Side-chain substitutions in a minibinder against a DUF4375 domain-containing protein

The starting design is a 63-residue minibinder that lays its third strand alongside a strand of its target, a DUF4375 domain-containing protein, and rests its first helix against a helix near the target's C-terminus. All structures and binding outcomes here are computed, and none is measured.

Target: MKVETSTVTKLVISDVPRLDPISVFLEDFGRRDCPTEKDPNYQTAQGKITISCWDKGWNAYWGGMGPRTVAEFVTNCNASYVLNCLDRGISSTRFSGSALEALARRTVIKARRDLSMDKDEARRLFDQVEILGGLEVPNETWHHNDLLTDIFGEEWWHTLQEEAVEESHEYTYLLRIVEAVQKALAQPLSAAA

Starting design: MELMPVRLARAAKADPDATHEVKVEDAPGGKVYSVKVHFKNNTIFAITQDEEAFEIAREILSS

Binder residues T43, F45 and I47 make backbone hydrogen bonds with target S14, V12 and K10, respectively. Binder I44 sits against target A184, binder F39 and N42 meet target Q187, and binder M4 and R7 lean on target P188. Each variant is made from, and compared with, the best design so far, called the reference.

Q: Does the N41L+T43H variant gain or lose affinity for the target?

A: It is predicted to lose affinity. In the reference, binder loop residue N41 grazes target D15 and K183, while binder T43 hydrogen-bonds to target S14 and D15. The variant cannot be placed reliably. Losing small polar groups beside charged residues may hurt, but neither substitution can be singled out.

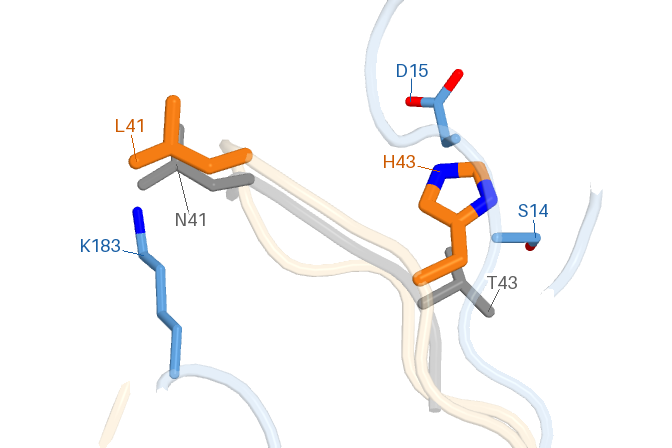
Binder N41L+T43H near target S14, D15 and K183, with old side chains gray, new ones orange and target residues blue. Only one of the repeated predictions is pictured each time, with dashes for its possible hydrogen bonds; some don't hold up in repeat predictions, and the text doesn't count them.

Q: Does the N42G variant bind more tightly or more loosely than the reference?

A: Far more loosely, by prediction. Binder N42, in the loop before the third strand, hydrogen-bonds to target Q187, and with glycine no dependable binding mode emerges. Glycine offers no side chain to the target and may also make the loop too flexible.

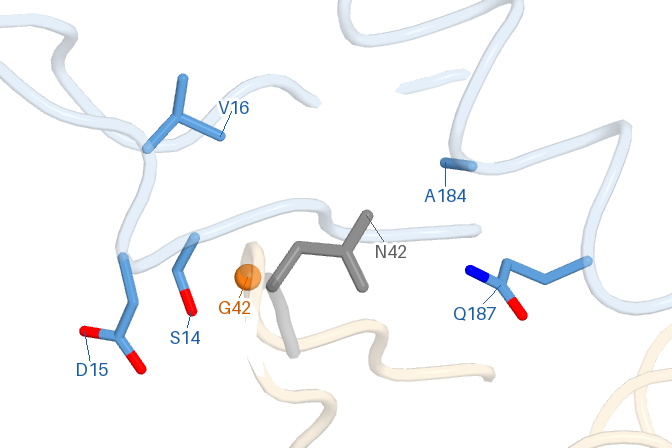
Binder N42G with target S14, D15, V16, A184 and Q187.

Q: Does binding get worse or better with M1D+V37F?

A: Most likely neither, as modelled. Binder M1 rests on target T69, which aspartate only brushes. Binder position 37, in the second strand, makes no lasting target contact with either side chain. Elsewhere, binder L8, N41 and T43 settle against target P188, K183 and D15, respectively, without net benefit.

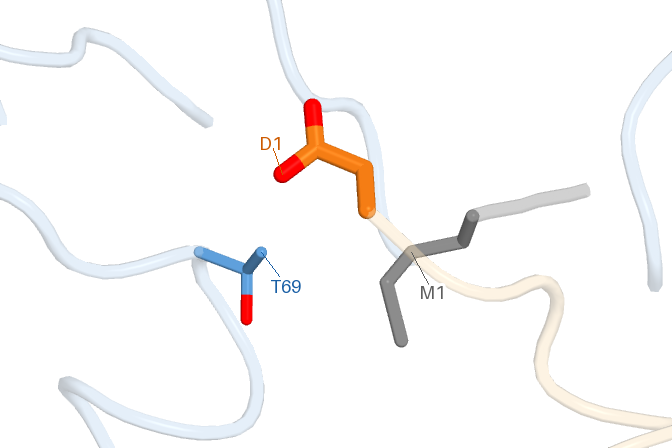
Binder M1D beside target T69, with the old binder laid onto the new pose.

Q: Does P5N gain or lose affinity?

A: It loses predicted affinity. Binder P5, in the first helix, has no stable target contact, and asparagine just reaches target T9. The contacts do not explain the loss, though proline's rigidity may help shape the start of the helix.

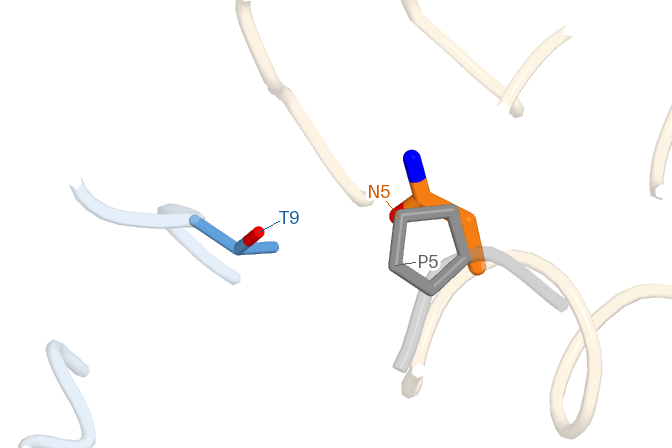
Binder P5N beside target T9.

Q: Does I44F bind more tightly or more loosely than the reference?

A: Much more loosely, the prediction says. Binder I44, in the third strand, fits against target A184, whereas the phenylalanine variant has no trustworthy placement. The space beside the target helix probably suits a compact aliphatic group better than a broad ring.

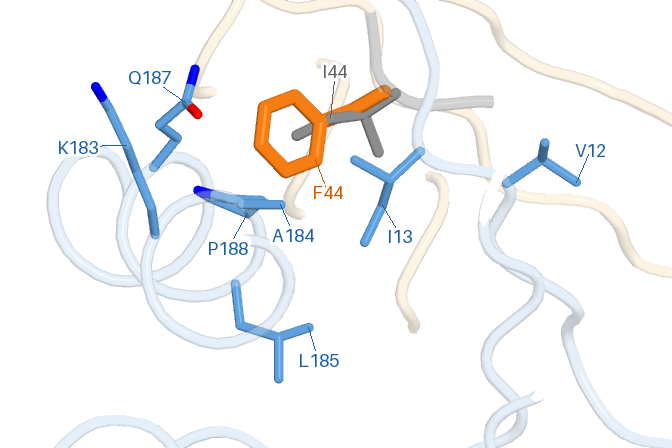
Binder I44F laid onto the earlier design's pose, with target V12, I13, K183, A184, L185, Q187 and P188.

Q: Is binding worse or better with L8M+N42L?

A: Neither, as computed. In the binder's first helix, L8 skims target P188, and methionine adds only a faint touch on target L11. At binder position 42, leucine trades the hydrogen bond to target Q187 for packing against target I13, K183 and A184. That bond therefore seems replaceable when a side chain supplies other contacts. The starting design remains the reference.

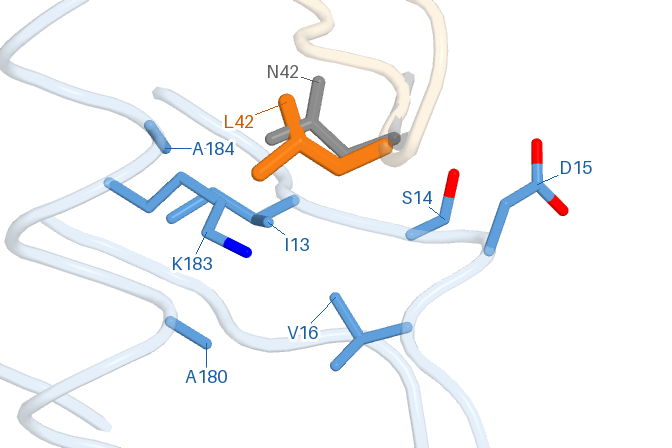
Binder N42L with target I13, S14, D15, V16, A180, K183 and A184.

Q: Does the N41S variant gain or lose affinity?

A: It gains predicted affinity and becomes the reference. Serine keeps this binder loop position's light contacts with target D15 and K183 and also grazes target Q187, while binder T43 nestles against target D15. A smaller polar side chain may let the loop seat more closely.

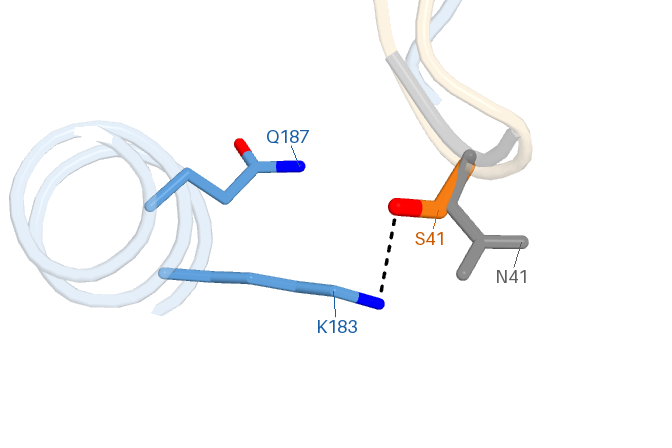
Binder N41S with target K183 and Q187.

Q: Does R7F+H38R bind more tightly or more loosely?

A: More tightly, as modelled, and both substitutions join N41S in the reference. On the binder's first helix, R7 lies against target P188 and L189, while phenylalanine covers target P188 and A192, a nonpolar surface suited to a ring. On the binder's second strand, H38 scarcely reaches target D15, but the longer, positive arginine forms a salt bridge with it. Either or both could account for the gain.

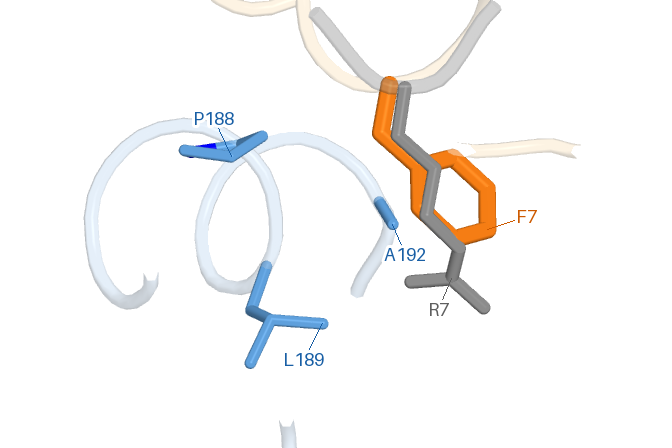
Binder R7F with target P188, L189 and A192.

Q: Does binding get worse or better with A11G+S41R?

A: Far worse, by prediction. Binder A11, in the first helix, lightly touches target Q187, P188 and A191, and binder S41 brushes target D15 and K183. The variant's position on the target is uncertain. Glycine may weaken the helix and arginine may be repelled by target K183, but their effects cannot be separated.

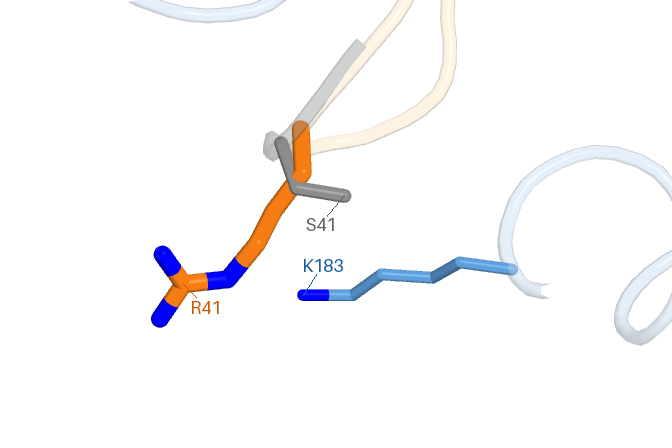
Binder S41R beside target K183.

Q: Does I44Y gain or lose affinity?

A: It loses a great deal of predicted affinity. Binder I44 rests against target A184, and with tyrosine no reliable complex is found. This echoes phenylalanine, suggesting that aromatic bulk is the difficulty and a hydroxyl is no remedy.

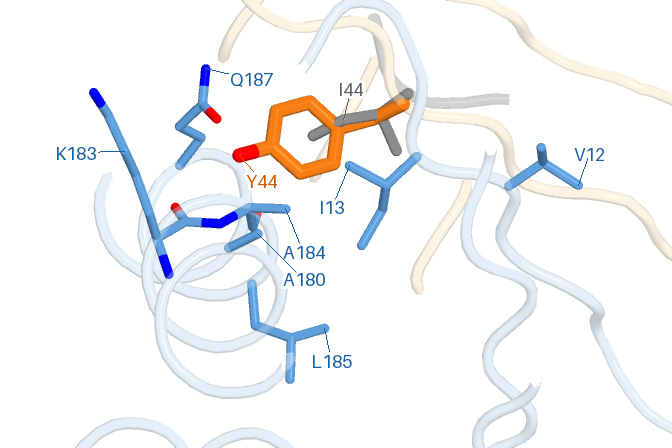
Binder I44Y laid onto the earlier design's pose, with target V12, I13, A180, K183, A184, L185 and Q187.

Q: Does F45E bind more tightly or more loosely than the reference?

A: More tightly, as computed, so F45E is carried forward. This position in the binder's third strand keeps its backbone hydrogen bond to target V12 but gives up the ring's packing there. Neighbouring binder I44 gains contact with target Q187. The ring appears dispensable, though the contacts do not show why glutamate is favored.

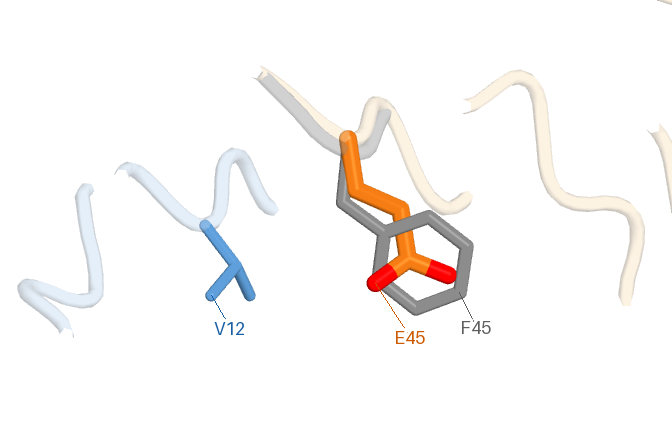
Binder F45E beside target V12.

Q: Is binding worse or better with M4I+A46V?

A: Neither is expected, and the reference stands. In the binder's first helix, M4 presses on target L11 and P188, while isoleucine only skims target L26, A71 and P188. In its third strand, A46 grazes target K10 and L11, and valine adds a light touch on target T9. Both nonpolar swaps may be tolerated, or their effects may cancel.

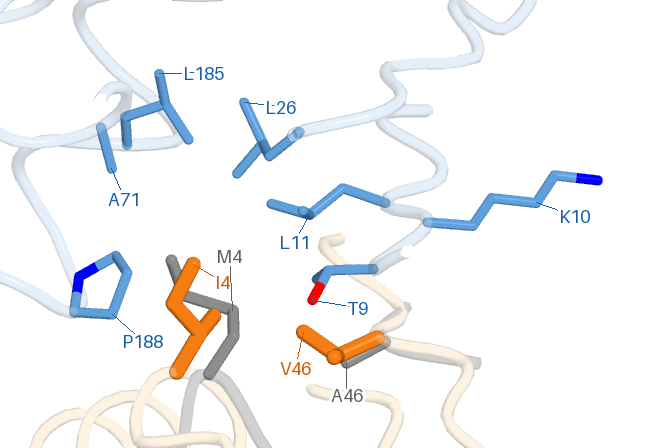
Binder M4I+A46V with target T9, K10, L11, L26, A71, L185 and P188.

Q: Does I44Y gain or lose affinity now that the reference carries F45E?

A: Predicted affinity again falls steeply. Binder I44 now fits against target A184 and Q187, and the tyrosine variant still cannot be positioned with confidence. Removing the neighbouring ring apparently makes no room for one here.

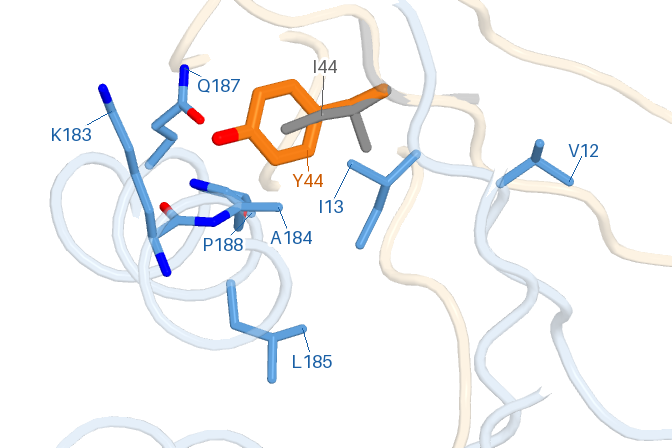
Binder I44Y laid onto the earlier design's pose, with target V12, I13, K183, A184, L185, Q187 and P188.

Q: Does L8K bind more tightly or more loosely?

A: Far more loosely, as modelled. Binder L8 only brushes target P188, yet with lysine, which holds no steady contact, the binder shifts. Binder M4, F7 and I44 lose their packing against target P188, A192 and Q187, respectively, while binder L3 meets target T9 and binder R10 meets target P188. Leucine may support the first helix's placement in a way a charged side chain cannot.

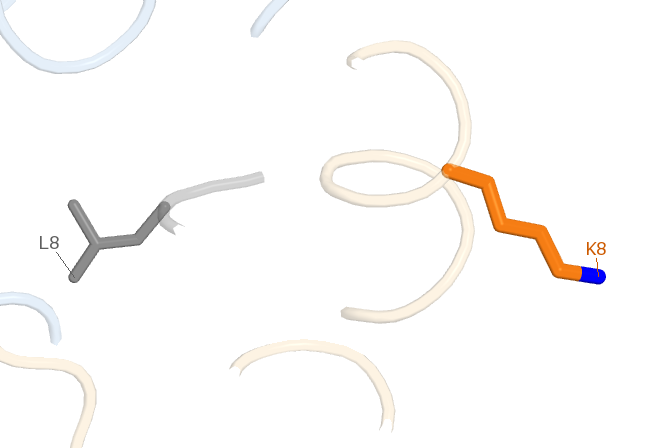
Binder L8K, with the old binder laid onto the new pose and no target residue close enough to draw.

Q: Does binding get worse or better with A11V?

A: Most likely neither, by prediction, so the substitution is not kept. Valine firms up binder A11's light contacts with target Q187, P188 and A191. Binder E2 also gains a hydrogen bond to target T9, and binder R10 rests on target A191. Added contacts alone do not guarantee tighter predicted binding.

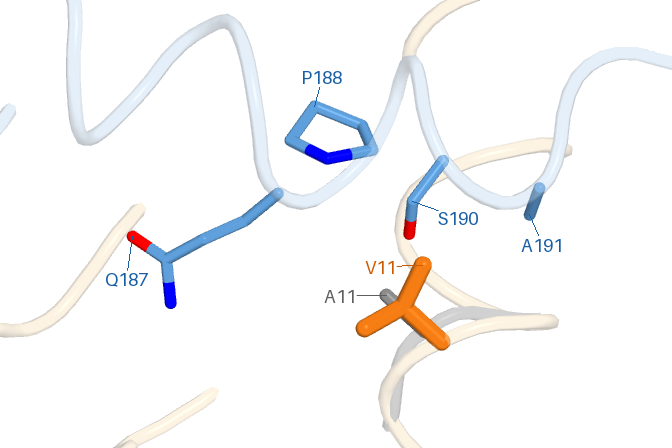
Binder A11V with target Q187, P188, S190 and A191.

The best design is R7F+H38R+N41S+F45E. It is predicted to bind far better than the start, with a confidently modelled interface.

Final design: MELMPVFLARAAKADPDATHEVKVEDAPGGKVYSVKVRFKSNTIEAITQDEEAFEIAREILSS

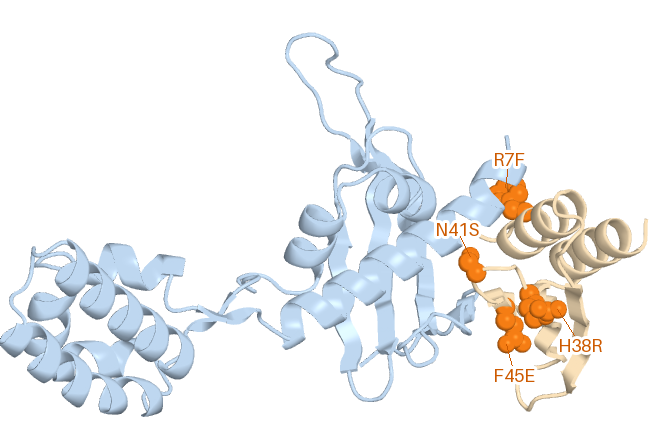
The final complex, with the target pale blue, the binder pale orange and side chains that differ from the start as orange spheres.

The predictions favor a binder whose positions 43, 45 and 47 pair through the backbone with target S14, V12 and K10, supported by hydrogen bonds from binder T43 and T48 to target D15 and T9. Glutamate is preferred to phenylalanine at binder position 45, and isoleucine at 44 fits target A184 and Q187. Nonpolar side chains at binder positions 4 and 7 cover the patch around target P188, with F7 favored together with binder R38, which can reach target D15. In the binder loop, small, polar S41 hydrogen-bonds to target K183 in the final model, and position 42 appears to need a side chain that bonds or packs.

The predictions argue against aromatic rings at binder position 44, glycine at 42, lysine at 8 and asparagine at 5. They also disfavor N41L+T43H and A11G+S41R, though only as pairs.